# Fitting a nanobody to the helices and loop of a monooxygenase

This site on an antibiotic biosynthesis monooxygenase from Chloroflexota posed a problem of mixed chemistry. Acidic and basic side chains lay among exposed leucine, valine and proline residues, so a binder had to cover nonpolar surface while accommodating charges of both signs.

Target sequence: MYIVVVHSHIQPEHVERFREVTVENAEASRREAGCVRFDVIQQADDPTRFTFIEMFKSKEDGARHLETSHFTKWLEEAVPLMTEPRTRVIYQDVSLT

Starting nanobody (VHH, 126 residues): QVQLVETGGGLVQPGGSLRLSCTASGFTFGKDYMRWVRQAPGKGLEWLSGIWWEDPDGTYADSVKGRFTISRDNAKNTLYLQMNSLQPDDTAVYFCAAQAEVRDPSSGRLVAMDYWGQGTQVTVSS

This is the structural model for those sequences.
Amino acid sequence: MYIVVVHSHIQPEHVERFREVTVENAEASRREAGCVRFDVIQQADDPTRFTFIEMFKSKEDGARHLETSHFTKWLEEAVPLMTEPRTRVIYQDVSLT
Amino acid sequence: QVQLVETGGGLVQPGGSLRLSCTASGFTFGKDYMRWVRQAPGKGLEWLSGIWWEDPDGTYADSVKGRFTISRDNAKNTLYLQMNSLQPDDTAVYFCAAQAEVRDPSSGRLVAMDYWGQGTQVTVSS
């Protein structure tokens, strides 16, 4: 299991656009054969901060995700909305539903 | 202005080894995803291996796992592919590519870029 947690900080005037493009990418990502989970959550008391919980069957499936057209589109549209480059941290499962 | 330049290709006998290098200019390795992709004659692009800045071990396609090793040296702005036990069907043009986020100096905006080298020919033939 390959688990990636992503944090993004978004320019306040672009939060709604970021939500739109990110939901589109998340929906397409869930249709990937190697994607087990792709959740998008927004910090409740700071709408400019988003967390993605991405889970793939393998590291190779995580790399395949980066080659998809929906991810490439997301990069083009979402990255300019960010205040700084997103962070990625790799996690191991301890208890999953 | 950004360039990725692959070197180290050539002709090698079956069972042989080559080490490919990919050196960047106009772009400094950091928080980016680097990968190697090949194109055999008359075929599409095949992803071989990729490496994230936070994971030095990288990942591999099944077709090359155990034979190829990806690594990066950020101080030299260089990505490597060590290729061992080469076979004739490894014959292809080999490309390095980088997904990077750069700040446009004129606007201050962050921009996603996907940089590709021009490729280096590897030929495995007796």
């Amino acid at each position: 299991m390959y688990i990636v947690v992503v944090h993004s900080h978004i320019q306040p005037e672009h939060v709604e656009r970021f939500r739109e493009v990110t939901v589109e990418n998340a929906e397409a990502s869930r249709r990937e054969a190697g994607c087990v989970r792709f959740d998008v959550i927004q910090q409740a008391d700071d709408p400019t901060r988003f967390t993605f919980i991405e889970m793939f069957k393998s590291k190779e499936d995580g790399a395949r995700h980066l080659e998809t057209s929906h991810f490439t589109k997301w990069l083009e549209e979402a990255v300019p909305l960010m205040t700084e480059p997103r962070t990625r941290v790799i996690y191991q499962d301890v208890s999953l539903t | 202005q950004v360039q990725l330049v692959e070197t180290g290709g050539g002709l090698v006998q079956p069972g042989g080894s080559l080490r490919l290098s990919c050196t960047a200019s106009g772009f400094t390795f950091g928080k980016d995803y680097m990968r190697w992709v090949r194109q055999a004659p008359g075929k599409g692009l095949e992803w071989l291996s990729g490496i994230w800045w936070e994971d030095p071990d990288g990942t591999y396609a099944d077709s090359v796992k155990g034979r190829f090793t990806i690594s990066r040296d950020n101080a030299k702005n260089t990505l490597y592919l060590q290729m061992n036990s080469l076979q004739p069907d490894d014959t292809a043009v080999y490309f390095c590519a980088a997904q990077a986020e750069v700040r446009d100096p004129s606007s201050g905006r962050l921009v996603a870029m996907d940089y590709w080298g021009q490729g280096t020919q590897v030929t495995v033939s007796s």

All structures and outcomes here were computed from a structural model, so they are plausible predictions that no measurement has checked. Numbering runs sequentially along each chain and follows no antibody scheme.

At the start, the binder's CDR1, CDR2 and framework W47 faced the target's helical stretch from K59 to E67. CDR3 reached across target L75 and V79 to the loop from T83 to R86. Each variant was made from the best design so far, called the parent sequence.

## The CDR2 aromatic and the CDR3 contacts

The predicted interaction between the target and the W52F variant was essentially unaffected. In CDR2, phenylalanine rested on target A63, L66 and R88 just as tryptophan had, and binder Y33 gained a hydrogen bond to target E67. The smaller ring apparently sufficed, but the parent sequence kept W52.

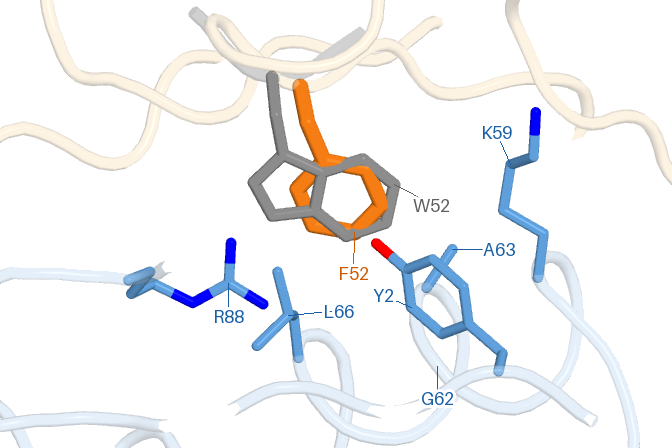
W52F is shown with the old side chain in gray, the new one in orange and target residues, including A63, L66 and R88, in blue. In every panel, a dashed line is a polar contact in that particular model; the discussion ignores those that don't recur across predictions.

When E101D was introduced, the model gave tighter binding. Both acids at this CDR3 position lay against target V79 and formed a salt bridge with target R86, while binder W52 picked up target Y2. Aspartate is shorter and may have held the same charge pair with less loss of flexibility, though its contacts did not explain the gain. The swap was carried forward.

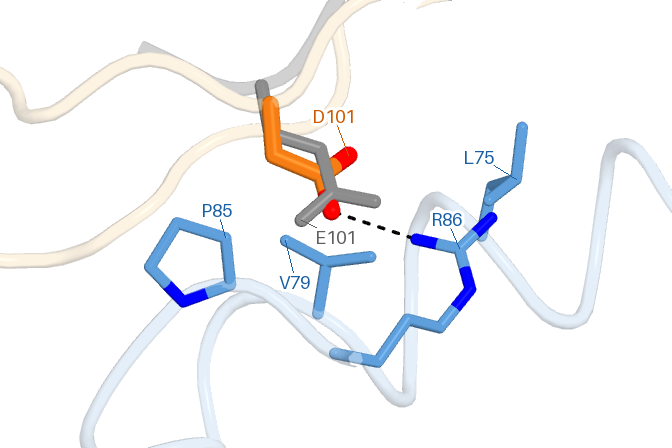
E101D is shown with target L75, V79, P85 and R86.

Judged against the parent sequence, Q99F with R103K conferred no real change in predicted binding. In CDR3, glutamine had only grazed target L66, F71 and L75, whereas phenylalanine settled onto the latter two. Lysine lost the arginine's hydrogen bond to the target T83 backbone, and binder W47 and W52 shed some packing. Gains and losses may have cancelled, and neither swap was kept.

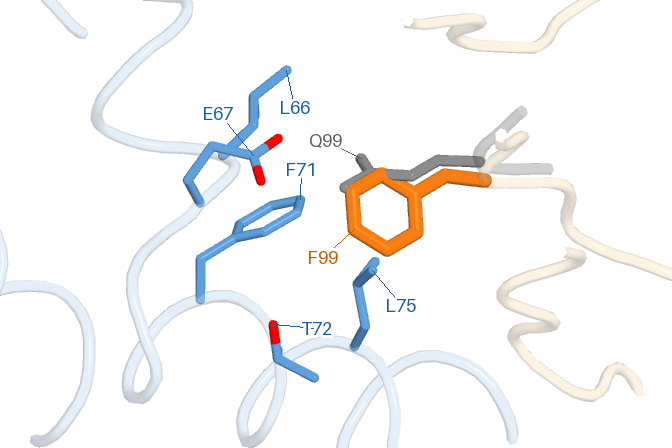
Q99F is shown with target residues including L66, F71 and L75.

The modelled interaction between the target and the K31S plus L110I variant suffered greatly. Binder position 31, in CDR1, had no stable contact either way. In CDR3, isoleucine retained target V79, E84 and P85 but lost M82, and binder T59 lost its hydrogen bond to the target E60 backbone. Branching nearer the backbone may have fitted the loop poorly, although the two swaps were not separated. Both were dropped.

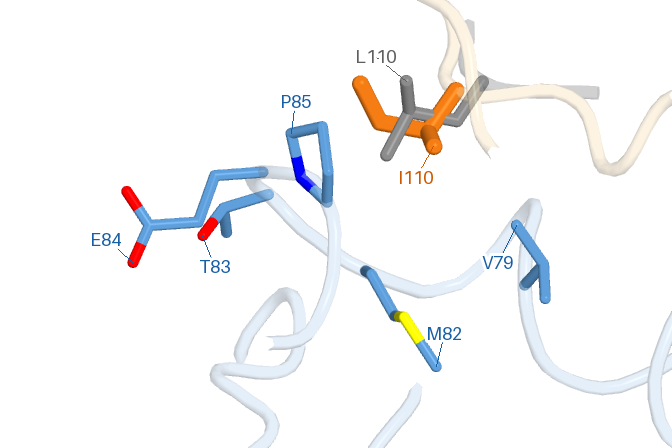
L110I is shown with target V79, M82, E84 and P85.

With L110F alone, the prediction was much looser binding. The ring touched target T83 instead of M82 while keeping V79, E84 and P85. Hydrogen bonds from binder R103 to target T83 and from the binder D57 backbone to target K59 disappeared. Together with the isoleucine variant, this suggested that leucine's shape mattered as well as its hydrophobicity, and L110 stayed.

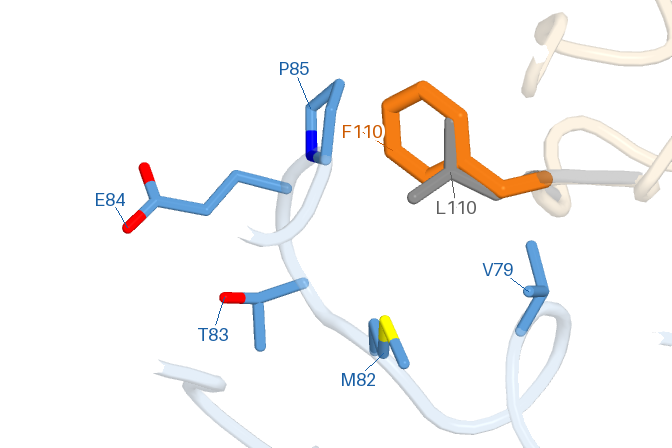
L110F is shown with target V79 and the loop from M82 to P85.

Relative to the parent sequence, R35E with A112E conferred greatly diminished predicted binding. The nanobody adopted a different pose, in which CDR1 position 35 paired with target R86 instead of E67. CDR3 position 112 lost its seat on target L75 and V79. One new acid would have faced another acid in the old pose, and the other a nonpolar patch, so either could have been responsible. Neither was kept.

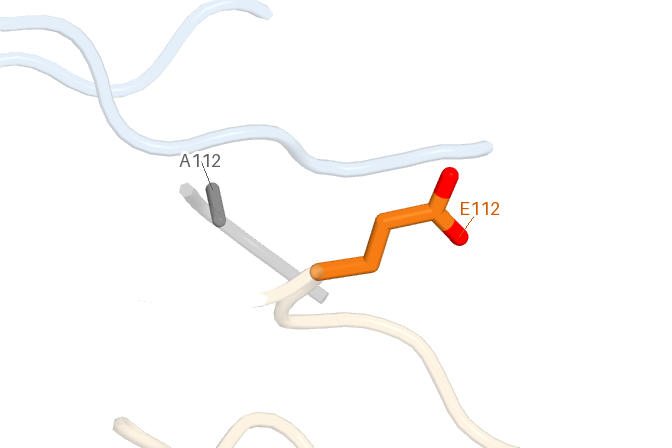
A112E is shown with the old binder laid onto the new pose and no target residue near enough to draw.

The computed interaction with the A112M variant suffered. Methionine met the same target residues as alanine, L75 and V79, but contacts shifted elsewhere: binder W47 and W52 lost some, while E54, G58 and T59 gained others. The extra bulk may have nudged the whole nanobody, and alanine was retained.

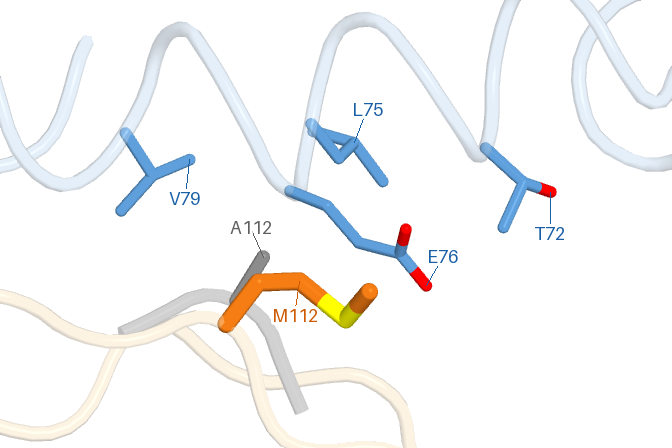
A112M is shown with target T72, L75, E76 and V79.

## CDR2 acids facing target R88 and K59

Introducing E54W led to looser predicted binding. The glutamate had formed a salt bridge with target R88 and leaned on I90. Tryptophan covered target Y2, R88 and I90 but could not pair with the charge, and binder W47, W52 and D57 lost contacts on the target helix. Added surface seemed a poor trade for the acid, so the swap was dropped.

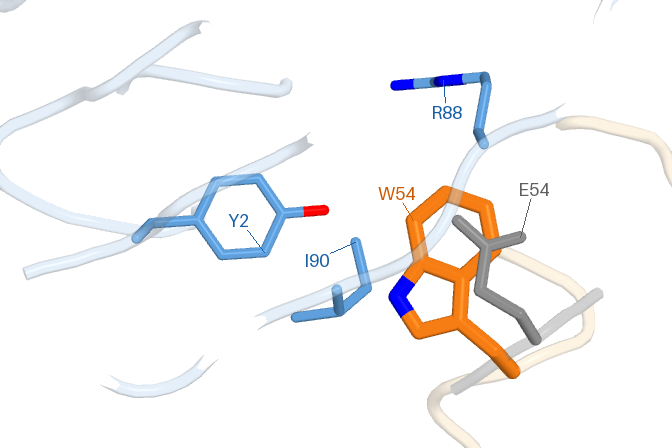
E54W is shown with target Y2, R88 and I90.

Against the parent sequence, D57E conferred no clear change in modelled binding. The backbone hydrogen bond to target K59 faded to a glancing touch, and binder T59 stopped packing against target E60. Those contacts appeared to be dispensable here, but D57 stayed.

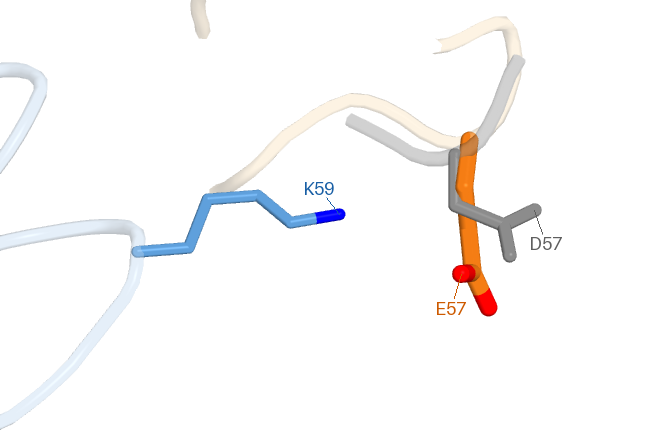
D57E is shown with target K59.

## Target L75, V79, P80 and the neighbouring arginines

The predicted interaction between the target and the Q99L plus R109I variant benefited. Both CDR3 positions had made only marginal contact before. Now leucine sat against target L75 and isoleucine against target P80. Binder D101 also reached target P85, although W52 lost some packing. Matching nonpolar side chains to nonpolar surface was a likely reason, but neither swap could be credited alone. Both entered the parent sequence.

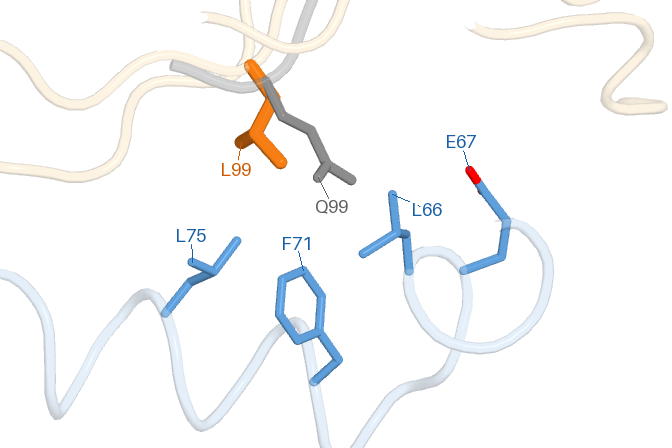
Q99L is shown with target L66, E67, F71 and L75.

When W52Q and I109V were introduced together, computed binding held steady. Glutamine kept the contact with target L66 and hydrogen-bonded to target R88, where tryptophan had simply rested. Valine still reached target P80. Binder position 52 therefore seemed not to require an aromatic ring, though neither swap was adopted.

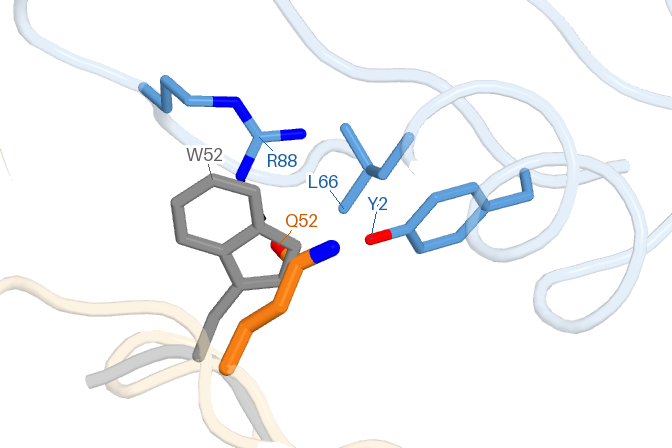
W52Q is shown with target Y2, L66 and R88.

Compared with the parent sequence, D101H with I109Y conferred diminished predicted binding. Histidine stayed on target V79 and P85 but lost the salt bridge to R86. Tyrosine merely brushed target Q11, H14 and P80, giving up isoleucine's firmer contact with the proline. Either loss could have accounted for the result, and both swaps were discarded.

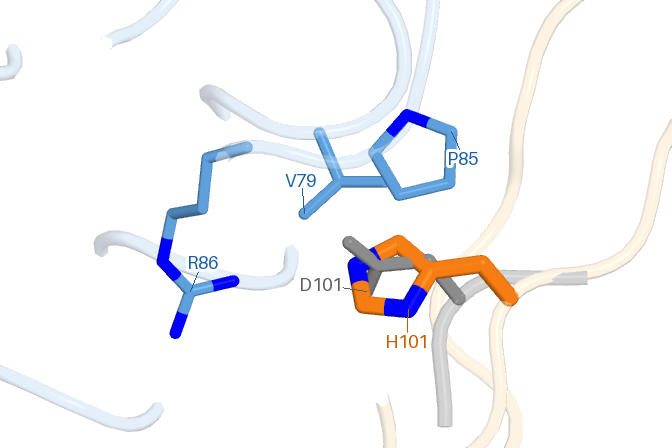
D101H is shown with target V79, P85 and R86.

The modelled interaction with the D101R variant suffered severely. No reliable pose emerged, so there were no new contacts to interpret. The swap replaced the partner of target R86 with a long, like-charged side chain, making repulsion and crowding plausible causes. D101 stayed.

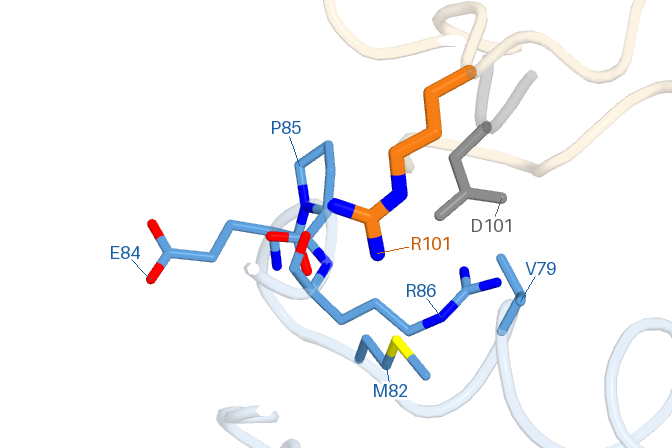
The D101R variant is laid onto the earlier design's pose, with target residues including V79, P85 and R86.

With E54V and A112V together, the expected binding was far looser. Valine at binder position 54 lost the salt bridge to target R88 and found no lasting replacement. At position 112, valine touched target L75 and E76 instead of L75 and V79. The result echoed the earlier costs of removing that acid and enlarging that alanine, without showing which mattered more. Neither swap was kept.

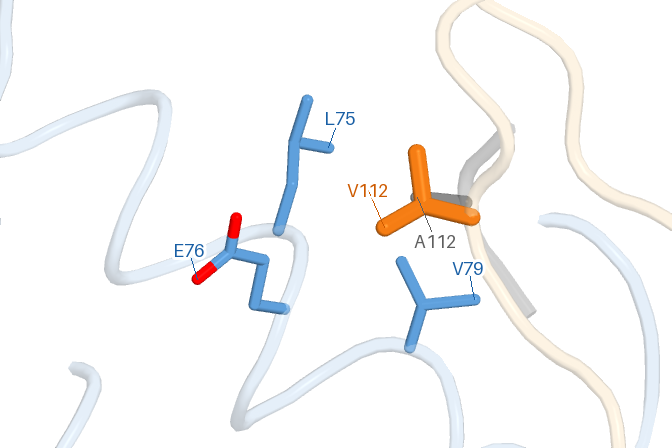
A112V is shown with target L75, E76 and V79.

## Polar contacts around CDR2 and the target loop

Judged against the parent sequence, D55N with R103N conferred little change in predicted binding. Binder position 55 traded its salt bridge with target K59 for a faint touch on E60, and position 103 lost its hydrogen bond to the target T83 backbone. The pose also changed, so this said little about the value of those bonds in the original pose. The contacts did not explain the tie, and the parent sequence stood.

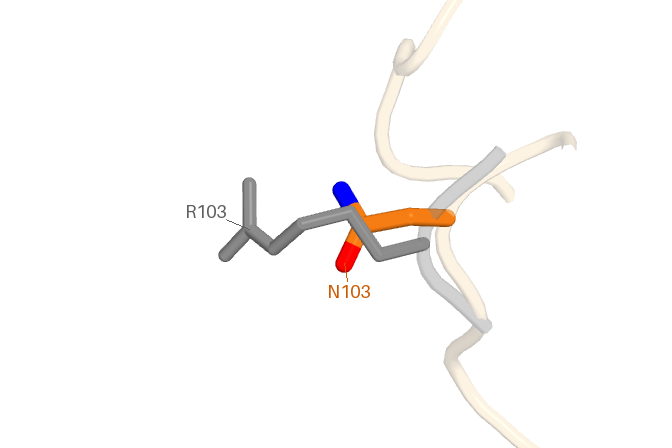
R103N is shown with the old binder laid onto the new pose and no target residue close enough to include.

The computed interaction with the W53D variant was largely unaffected. Neither side chain at this CDR2 position held a stable target contact, which probably explained why so drastic a swap was tolerated. Binder T59 gained packing on target E60, but W53 was retained.

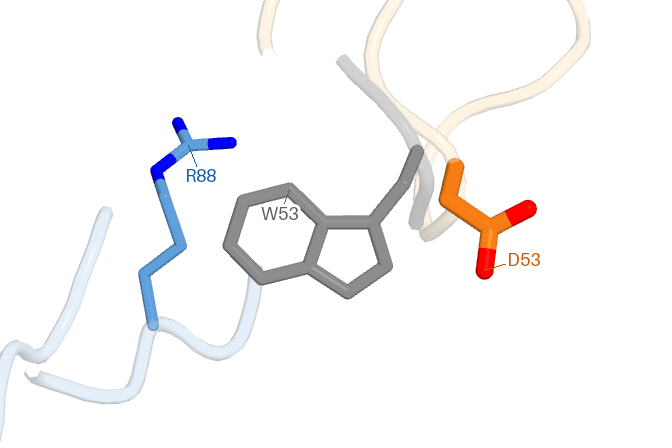
W53D is shown with target R88.

When E54D was introduced, predicted binding tightened. The shorter acid only skimmed target R88, where glutamate had formed a salt bridge. Meanwhile, binder T59 gained packing on target E60 and A63, the binder Y60 backbone hydrogen-bonded to target E60, and binder D101 left target P85. Aspartate may have kept a favourable charge near the arginine while letting CDR2 settle against the helix. The swap was carried forward.

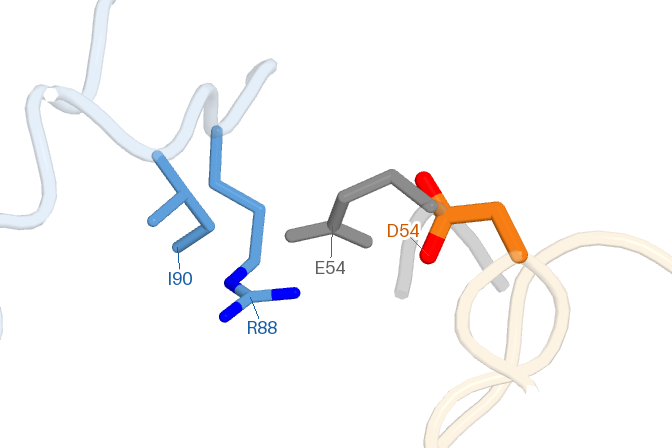
E54D is shown with target R88 and I90.

## The target helix from K59 to E67

Relative to the parent sequence, R35K conferred no appreciable change in modelled binding. Lysine preserved the salt bridge from CDR1 to target E67 and also lay against that residue. Either positive side chain appeared to serve, and R35 stayed.

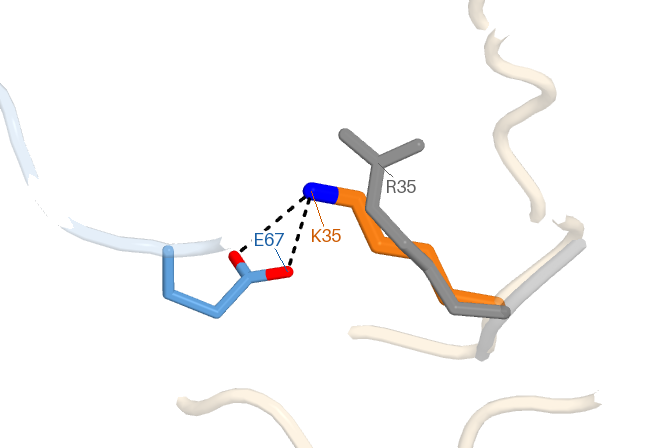
R35K is shown with target E67.

The predicted interaction with the T59E variant suffered. In CDR2, threonine had touched target K59, E60 and A63, but glutamate kept only K59. Target E60 lost its hydrogen bond with binder Y60 and its salt bridge with binder K65, and ended up near the like-charged binder D62. A new salt bridge from binder D54 to target R88 did not compensate. Added negative charge near target E60 was the likely problem, and the swap was dropped.

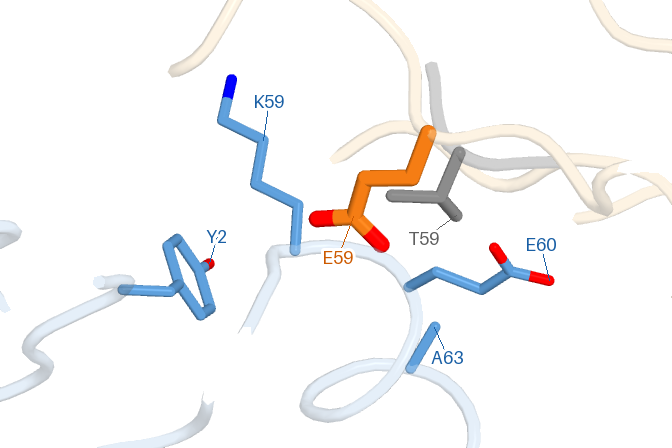
T59E is shown with target Y2, K59, E60 and A63.

## The interface as a whole

The best design carried E54D, Q99L, E101D and R109I. It was predicted to bind far better than the start, and its interface was modelled with confidence.

Best sequence: QVQLVETGGGLVQPGGSLRLSCTASGFTFGKDYMRWVRQAPGKGLEWLSGIWWDDPDGTYADSVKGRFTISRDNAKNTLYLQMNSLQPDDTAVYFCAALADVRDPSSGILVAMDYWGQGTQVTVSS

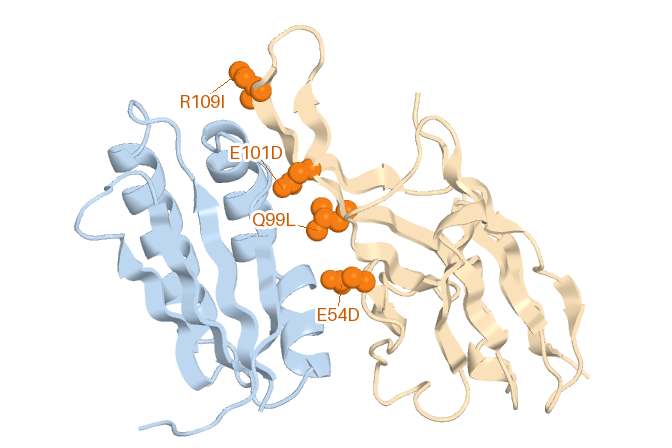
The whole final complex is shown with the target in pale blue, the binder in pale orange and side chains that differ from the start as orange spheres.

In CDR3, the predictions favoured a short acid at binder position 101 facing target R86, leucine at 110 against target V79 and the adjoining loop, and a small alanine at 112 over target L75 and V79. Aliphatic side chains at binder positions 99 and 109 were favoured as a pair, covering target L75 and P80.

Elsewhere on the binder, they favoured aspartate at 54 near target R88, a positive charge at 35 for target E67, and threonine over glutamate at 59 beside target E60. Binder positions 52, 53 and 57 tolerated the swaps tried. The predictions argued against extra bulk at 112, reshaping L110, removing the acid at 54 or 101, and placing like charges opposite the target's own.